The binder covers a mostly helical surface of its target, a bacterial response regulatory domain-containing protein. Nonpolar patches there lie among charged side chains, beside a loop and a short stretch of strand.

Target sequence: MTKEDIKILLVDDEKQFVDTLAERLAMRGFEARVAYDGPEALKAVELPTDVIVLDLRMPGMDGFEVLRNVKKSNPQVQVIILTGHGGDAEEQTAYRMGAYNFLRKPMDIEELLSSIRMAYRDKLENAMVAVSMAEGGDFEAARDVLNEKDLLAEHK

Starting binder, 86 residues: SGYSPEDNYELVSDLMVQVVPLFENFEEYDEFRQDIQGDVVKYRRRNEAAGGDAEERRRIRSEFYDLVLRRFEEFQAEKAAERAAQ

A model of the two together, with the target as the first chain:
């Protein structure tokens, strides 16, 4: 079993569901921490976290409130909504608030794993863009990469 | 060789990299990304559903590229108006 090095937090008030999901991820080499409510989730993200898998319906602090707080305090952390509830309006709201993806229960575990991997890659790319912009107009390097696309396209 | 989900991610990433220099700062870039994420997810789902149909995938790619450019122009117009109002 190949271990993945993505730091995952699962957030859901249904303890048996989330504990079982963590076991299924572990069987596939994905270690995950768990939180059973919003306040636990916000405390848990004080430790290094790459991807949060987050349920919307929880007693007290709901998932949208968690999403808002995470994106405000740790904008680089990727959030995937995994919920049994919510329609298209909630899905679009989640994206506007910064969610990477919106998955519905019951879900295909392989779809979830694919989404986690893609969210992590997106996180790394965003970090690269942020560094590029912070270095103050080193954008000539980005243009050089774009100009080299014709050359690299010969290899794709 | 077949088309994979990772190829869809790379295409979106390559397109977003092209627009990076046109943003005032990272915060505006990140805001735009959040603004279009719903469309990105729809594009990926449509492209995966097309499977091995290369003509359909090319059509979807063209539609997505046009959509991103339109959304980018709308976003820039909104930001220009906000700056003018300050």
């Amino acid at each position: 079993m190949t271990k993945e090095d993505i730091k995952i937090l699962l957030v859901d008030d249904e303890k048996q569901f989330v504990d079982t999901l963590a076991e299924r991820l572990a069987m596939r080499g994905f270690e995950a921490r768990v939180a059973y409510d919003g306040p636990e989730a916000l405390k848990a993200v004080e430790l290094p976290t790459d991807v949060i898998v987050l349920d919307l319906r929880m007693p007290g602090m709901d998932g949208f409130e968690v999403l808002r707080n995470v994106k405000k305090s740790n904008p680089q952390v990727q959030v995937i909504i995994l919920t049994g509830h919510g329609g298209d309006a909630e899905e679009q709201t989640a994206y506007r608030m910064g969610a990477y993806n919106f998955l519905r229960k019951p879900m295909d575990i392989e779809e979830l794993l694919s989404s986690i991997r893609m969210a992590y890659r997106d996180k790394l790319e965003n970090a690269m863009v942020a560094v590029s912009m912070a270095e103050g107009g080193d954008f000539e390097a980005a243009r050089d990469v774009l100009n080299e696309k014709d050359l690299l396209a010969e290899h794709k | 060789s077949g088309y994979s989900p990772e190829d869809n991610y790379e295409l979106v990433s390559d397109l977003m990299v092209q627009v990076v220099p046109l943003f005032e700062n990272f915060e505006e870039y990140d805001e735009f990304r959040q603004d279009i994420q719903g469309d990105v997810v729809k594009y990926r789902r449509r492209n995966e559903a097309a499977g091995g149909d290369a003509e359909e995938r090319r059509r979807i790619r063209s539609e997505f590229y046009d959509l991103v450019l339109r959304r980018f122009e709308e976003f820039q117009a909104e930001k220009a108006a906000e700056r003018a109002a300050q």

All changes in binding described here, like the structures behind them, are computed predictions rather than observations. Every swap is made in the binder, on the parent sequence, meaning the best design so far.

Design 1. What follows from Tyr29Ile + Arg44Lys? In the binder's second helix, Tyr29 rests against target Val129 and Met133, and Arg44 hydrogen-bonds to target Tyr100.

Result: This is a much poorer predicted binder, with no reliable placement on the target. The shorter side chains may not reach their partners, but neither swap is tested alone.

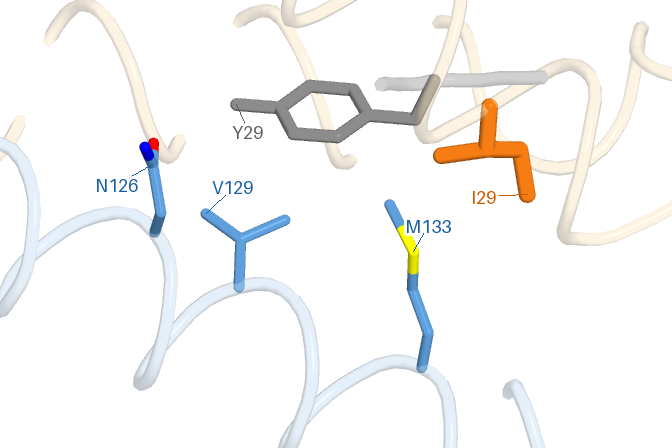
Tyr29Ile, with the old side chain gray, the new one orange, and target Asn126, Val129 and Met133 blue. In every panel, a dashed line is a polar contact in that particular model; the text goes by what most predictions agree on, which may be fewer bonds.

Design 2. How does Glu6Leu + Arg44Leu + Arg45Lys fare? Glu6, in the first helix, has no steady partner. Arg44 bonds to target Tyr100, while Arg45 forms a salt bridge with target Glu91 and a hydrogen bond to the target's Phe102 backbone.

Result: The design is a far poorer predicted binder, and its position is uncertain. Lysine keeps the charge but may not reproduce arginine's hydrogen bonding.

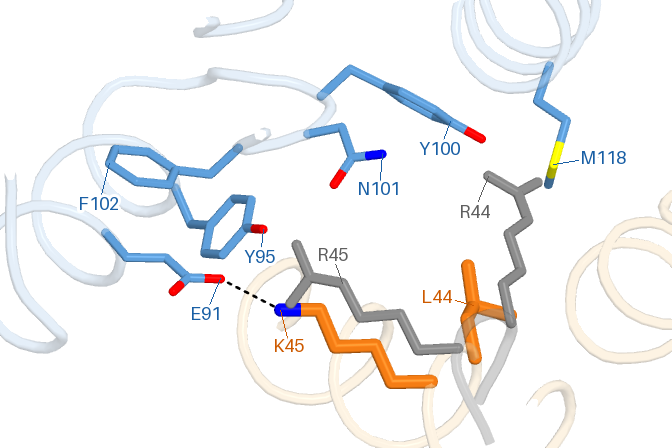
Arg44Leu + Arg45Lys near target Glu91, Tyr100 and Phe102.

Design 3. What does Asp14Glu + Gln37Leu do? First-helix Asp14 has no stable contact; second-helix Gln37 lies against target Tyr95 and hydrogen-bonds to the target's Tyr100 backbone.

Result: It gives a much poorer predicted binder that cannot be placed confidently. Leucine's side chain cannot make that hydrogen bond, a plausible cause.

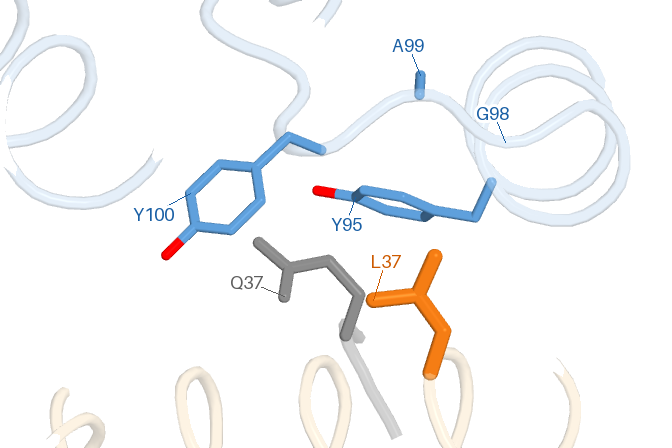
Gln37Leu beside target Tyr95 and Tyr100.

Design 4. What comes of Asn25Ser + Val41Gln + Arg44Tyr? Loop residue Asn25 grazes target Met133, Val41 in the second helix touches target Tyr95, and Arg44 bonds to target Tyr100.

Result: This is a better predicted binder and becomes the parent sequence. Gln41 keeps target Tyr95 and adds hydrogen bonds to the target's Asn101 and Tyr100 backbone. Tyr44 meets target Met118, Ser25 still grazes target Met133, and binder Tyr29 loses that methionine. Glutamine's longer, polar side chain probably suits this exposed backbone, though the credit cannot be divided.

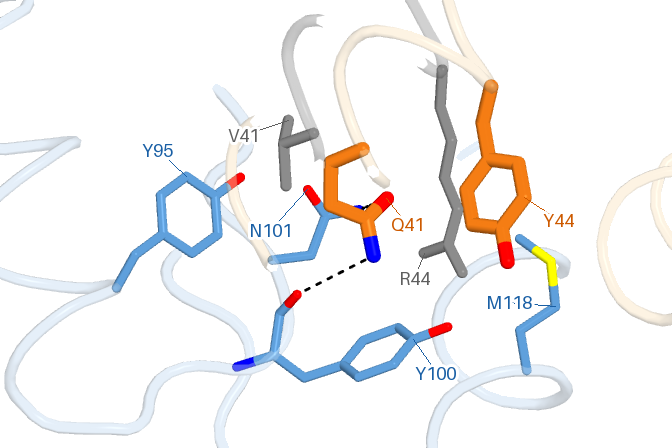
Val41Gln + Arg44Tyr with target Tyr95, Tyr100, Asn101 and Met118.

Design 5. What is the effect of Tyr29Leu + Arg33Glu? Tyr29 touches target Val129. One turn along, Arg33 pairs with target Asp122 and hydrogen-bonds to target Asn126.

Result: A much poorer predicted binder emerges, without a dependable pose. Glu33 would put a negative charge near target Asp122, likely turning attraction into repulsion.

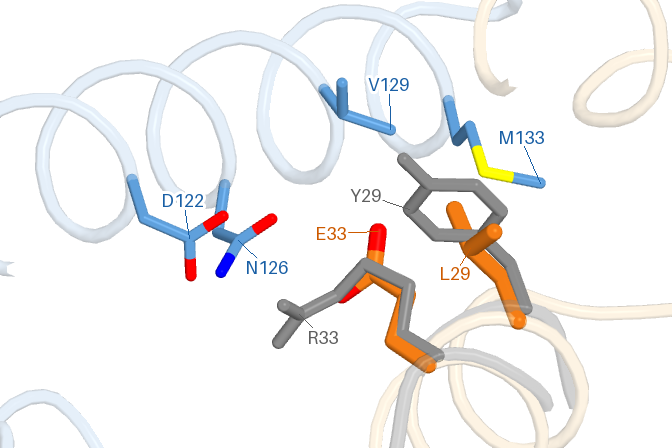
Tyr29Leu + Arg33Glu, overlaid on the parent's pose, near target Asp122, Asn126 and Val129.

Design 6. How does Asp14Ile + Pro21Met + Phe23His compare? Asp14 lacks a steady partner, first-helix Pro21 sits against target Phe139, and loop residue Phe23 brushes target Met133.

Result: It is a far poorer predicted binder. Yet Ile14 reaches target Leu146 and Leu151, and Met21 touches target Phe139 and Arg143, so the contacts do not explain the decline.

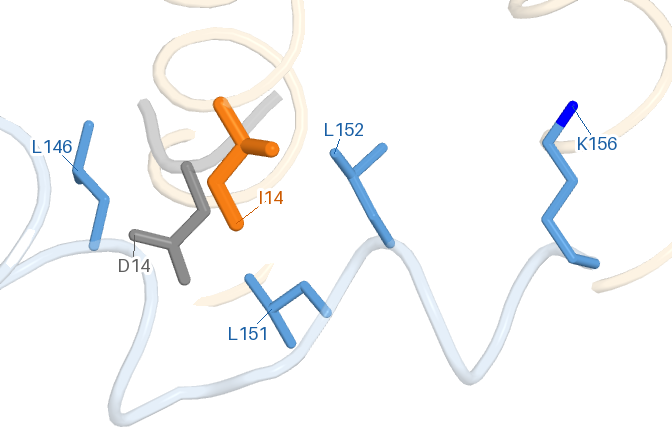
Asp14Ile with target Leu146 and Leu151.

Design 7. What happens with Gln41Asn + Arg45His? Gln41 bonds to the target's Tyr100 backbone and Asn101, and Arg45 to target Glu91 and Asn101.

Result: The pair makes a much poorer predicted binder with no trustworthy placement. Asparagine has less reach, and histidine is short and mostly uncharged, so both sets of bonds may suffer.

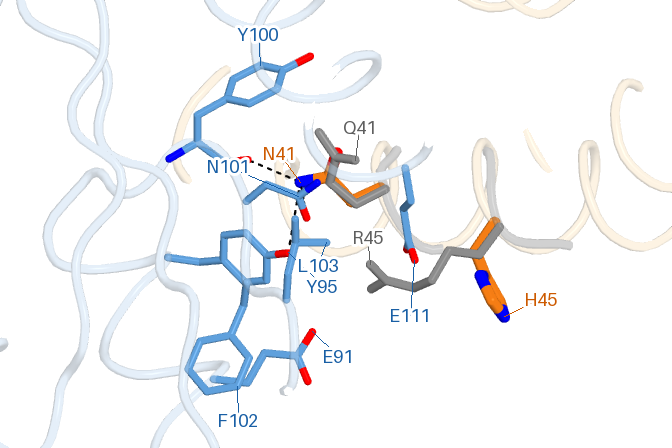
Gln41Asn + Arg45His near target Glu91, Tyr100 and Asn101.

Design 8. Where does Pro5Trp + Gln18Phe + Tyr29Ile lead? First-helix Pro5 and Gln18 have no steady contacts in this parent; Tyr29 touches target Val129.

Result: It leads to a much poorer predicted binder. The pose shifts, with Trp5 against target Arg117, Met118 and Arg121, and Ile29 against target Val129 and Met133. Binder Val20 and Phe26 lose target Met133, suggesting that new packing comes at the expense of old.

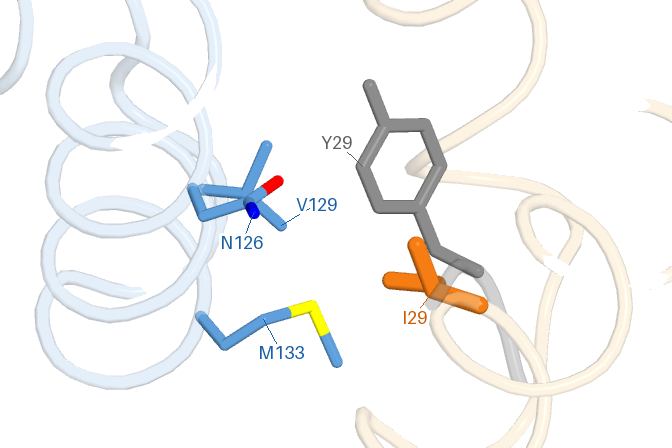
Tyr29Ile beside target Asn126, Val129 and Met133.

Design 9. What about Tyr9Arg + Leu15Val + Phe26Trp? In the first helix, Tyr9 contacts target Met118, Arg121 and Asp122, while Leu15 has no steady partner. Second-helix Phe26 covers target Val129, Ala130 and Met133.

Result: This is a comparable predicted binder, and the parent sequence stays. Arg9 pairs with target Glu125 but sits near the like charge of target Arg121, effects that may cancel. Trp26 keeps the old ring's contacts and adds target Asn126.

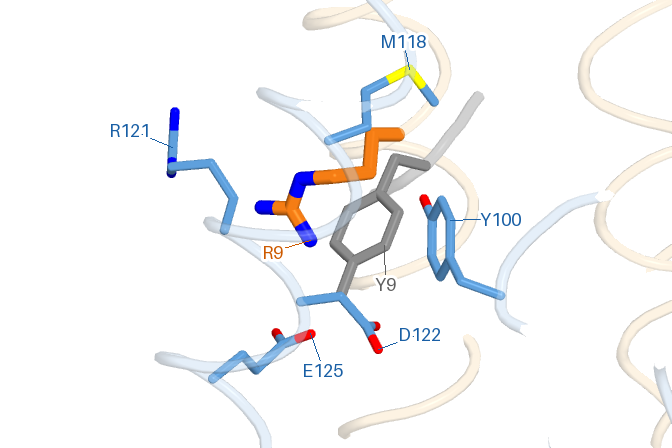
Tyr9Arg among target Met118, Arg121 and Glu125.

Design 10. How does Ser25Asp + Arg33Tyr turn out? Ser25 skims target Met133, and Arg33 bonds to target Asp122 and Asn126.

Result: It is a far poorer predicted binder, with its pose unresolved. Tyrosine cannot supply the salt bridge, which probably matters, although Asp25 could contribute.

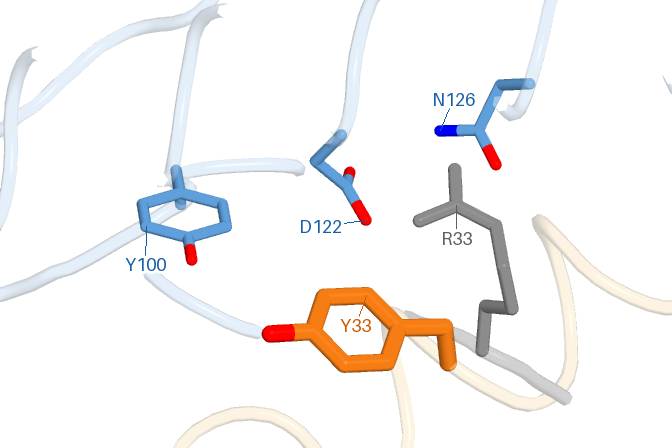
Arg33Tyr, overlaid on the parent's pose, near target Asp122 and Asn126.

Design 11. What does Gly38Tyr + Asn47Ser bring? Both lie in the second helix, where Gly38 scarcely reaches target Tyr95 and Asn47 has no stable contact.

Result: The swaps yield a better predicted binder, and both enter the parent sequence. Tyr38 lies against target Glu91, Gln92 and Tyr95, while Ser47 finds no steady partner. The ring likely fills space that glycine leaves empty, and replacing glycine may also steady the helix.

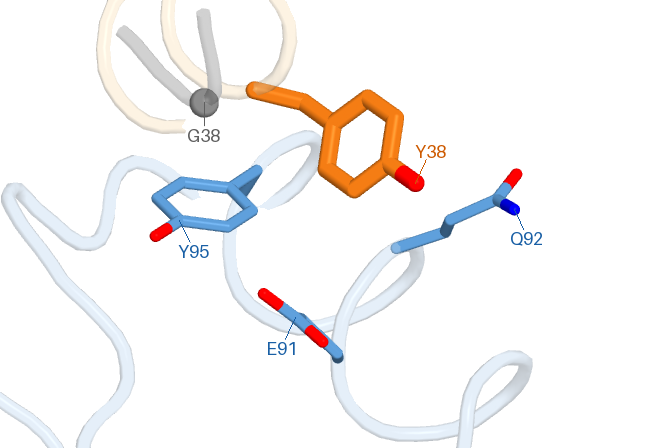
Gly38Tyr with target Glu91, Gln92 and Tyr95.

Design 12. What follows from Glu6Arg + Glu10Asp + Gln37Glu? Glu6 now grazes target Met118 and Arg121, and first-helix Glu10 pairs with that arginine. Gln37 touches target Tyr95 and Tyr100, bonding to the latter's backbone.

Result: This much poorer predicted binder has no reliable pose. Glutamate lacks glutamine's hydrogen-bond donor, Asp10 may fall short of target Arg121, and Arg6 may repel it.

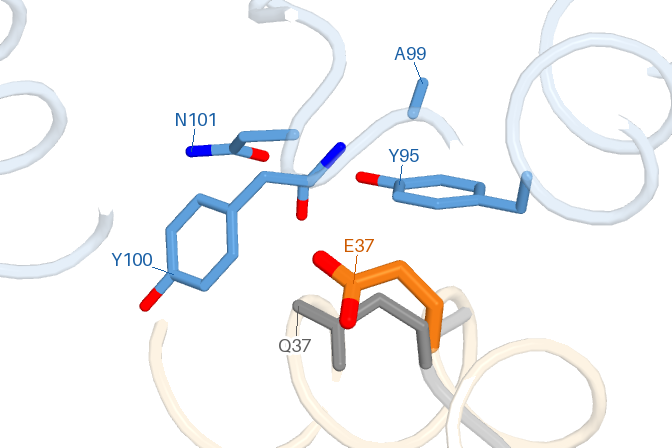
Gln37Glu, overlaid on the parent's pose, near target Tyr95 and Tyr100.

Design 13. How does Tyr9Ala + Glu24Ala fare? Tyr9 leans on target Met118 and Arg121 and bonds to the target's Asp122 backbone; loop residue Glu24 brushes target Met133.

Result: The design is a poorer predicted binder. Ala9 retains only target Met118, which binder Tyr44 also picks up, and Ala24 has no steady contact. Losing tyrosine's ring and hydroxyl is the likely cost.

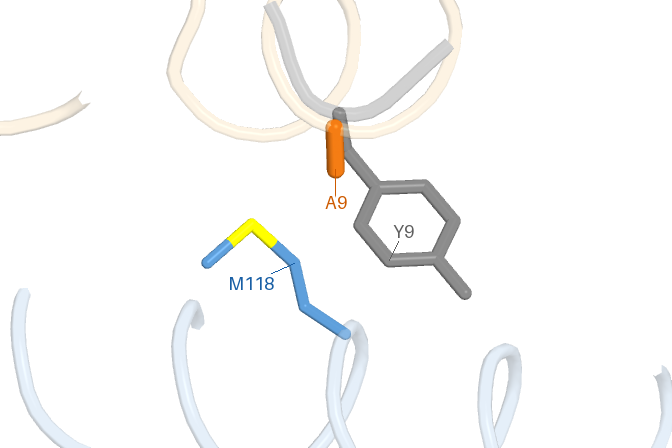
Tyr9Ala beside target Met118, with the parent overlaid on the new pose.

Design 14. What comes of Glu6Pro + Arg45Tyr? Glu6 lightly touches target Met118 and Arg121, and Arg45 pairs with target Glu91.

Result: A poorer predicted binder comes of it. Pro6 meets target Met118, but Tyr45 has no stable partner. Binder Lys42 takes over the salt bridge, perhaps imperfectly because it also approaches the positive target Arg104.

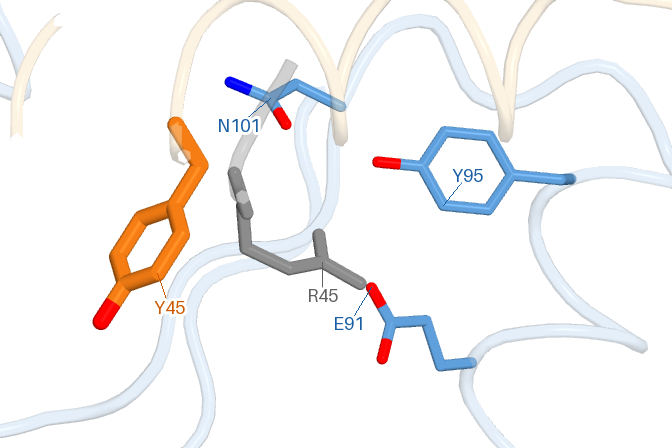
Arg45Tyr near target Glu91, Tyr95 and Asn101.

Design 15. What does Phe26Ala + Gln41Val do? Phe26 spans target Asn126, Val129, Ala130 and Met133. Gln41 touches target Tyr95 and Asn101 and bonds to the target's Tyr100 backbone.

Result: It makes a much poorer predicted binder. Ala26 keeps only target Ala130 and Met133, Val41 keeps only target Tyr95, and binder Val20 loses target Met133. Thinner packing and the missing hydrogen bond may both contribute.

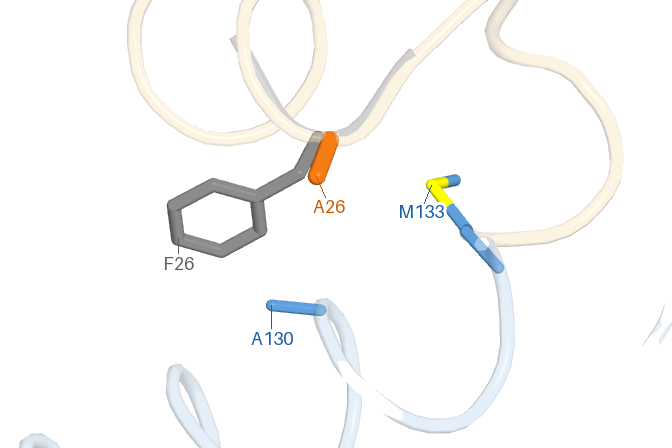
Phe26Ala by target Ala130 and Met133, with the parent overlaid on the new pose.

Design 16. How does Glu6Arg + Arg33Glu compare? Glu6 skims target Met118 and Arg121, while Arg33 bonds to target Asp122 and Asn126.

Result: It is a far poorer predicted binder and cannot be confidently positioned. Each reversal would bring like charges together, so either could be responsible.

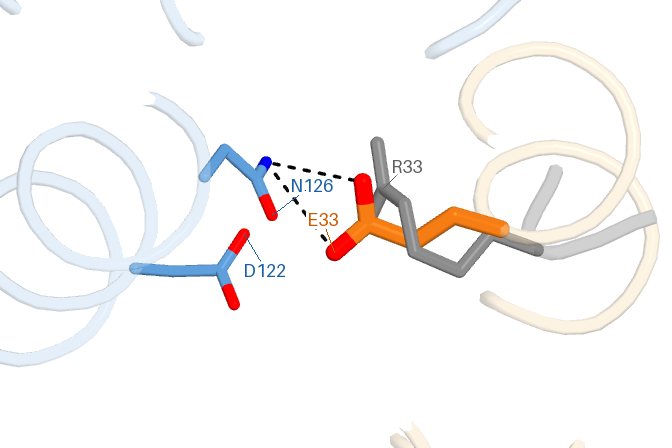
Arg33Glu with target Asp122 and Asn126.

Design 17. What happens with Glu10Trp + Val17His? Glu10 forms a salt bridge with target Arg121, and first-helix Val17 just reaches target Glu125.

Result: This is a poorer predicted binder. His17 touches target Phe139 and Arg143 and hydrogen-bonds to target Glu140, but Trp10 only grazes target Asp150. The lost salt bridge seems to outweigh the gains.

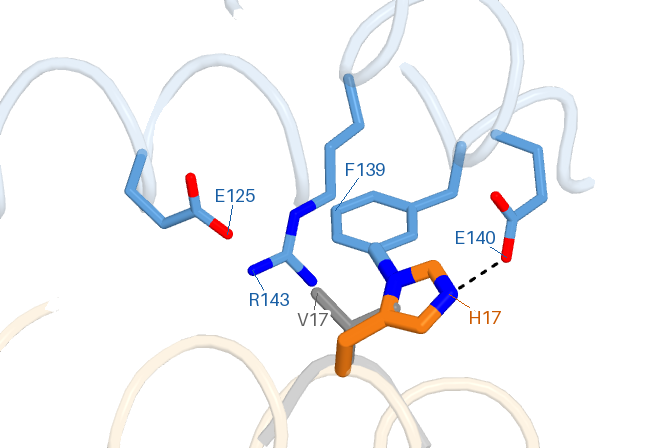
Val17His among target Glu125, Phe139, Glu140 and Arg143.

Design 18. What is the effect of Tyr3Asp + Val20Leu? Loop residue Tyr3 has no steady contact, and first-helix Val20 rests on target Val129 and Met133.

Result: The design is a better predicted binder and becomes the parent sequence. Leu20 keeps both contacts and adds target Phe139, while Asp3 has no steady partner. Binder Tyr9 gains contacts with target Asp122 and Glu125, and binder Phe26 loses target Asn126. Leucine probably fills this nonpolar patch more fully, though it is not tested alone.

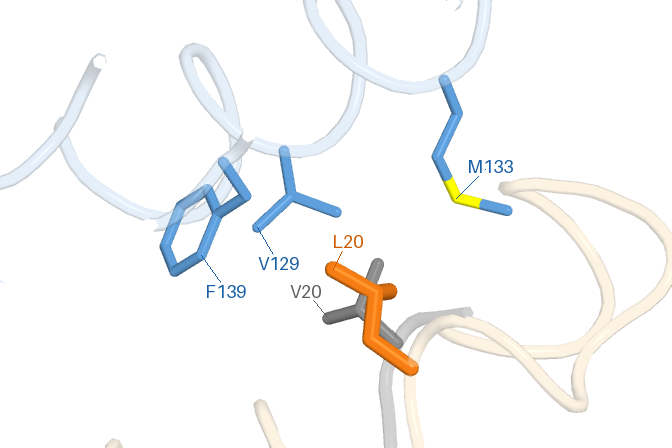
Val20Leu with target Val129, Met133 and Phe139.

Design 18 is the best overall, a far better predicted binder than the start, with a confidently modelled interface. It carries Tyr3Asp + Val20Leu + Asn25Ser + Gly38Tyr + Val41Gln + Arg44Tyr + Asn47Ser.

Final sequence: SGDSPEDNYELVSDLMVQVLPLFESFEEYDEFRQDIQYDVQKYYRRSEAAGGDAEERRRIRSEFYDLVLRRFEEFQAEKAAERAAQ

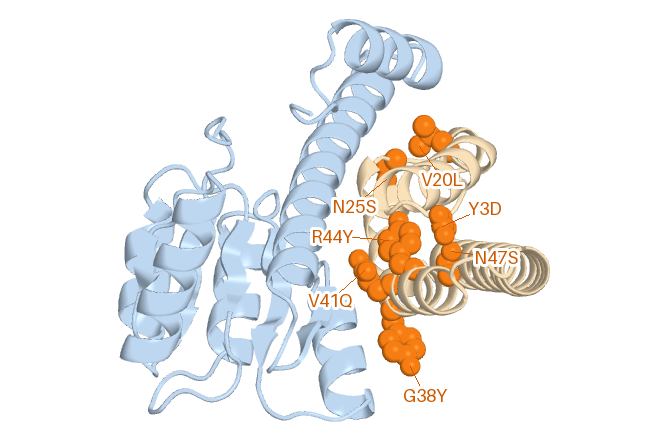
The final complex, with the target pale blue, the binder pale orange, and side chains that differ from the start as orange spheres.

Since the swaps come in groups, the preferences of single positions are inferred. On the target's nonpolar patch of Val129, Ala130, Met133 and Phe139, the predictions favor substantial side chains: leucine at binder position 20, an aromatic ring at 26 and tyrosine at 29. Around target Tyr95, Tyr100 and Asn101, they favor tyrosine at binder position 38 and glutamines at 37 and 41, whose amides reach the target backbone. They also favor binder Tyr9 against target Met118 and Asp122, and complementary charges, with binder Glu10, Arg33 and Arg45 facing target Arg121, Asp122 and Glu91 respectively.

The predictions disfavor removing or reversing those charges, shrinking the interface aromatics, and shortening the two glutamines or removing their amides. Added contacts alone are no guarantee, and the modelled gains come where a larger side chain keeps its old partner while reaching new ones.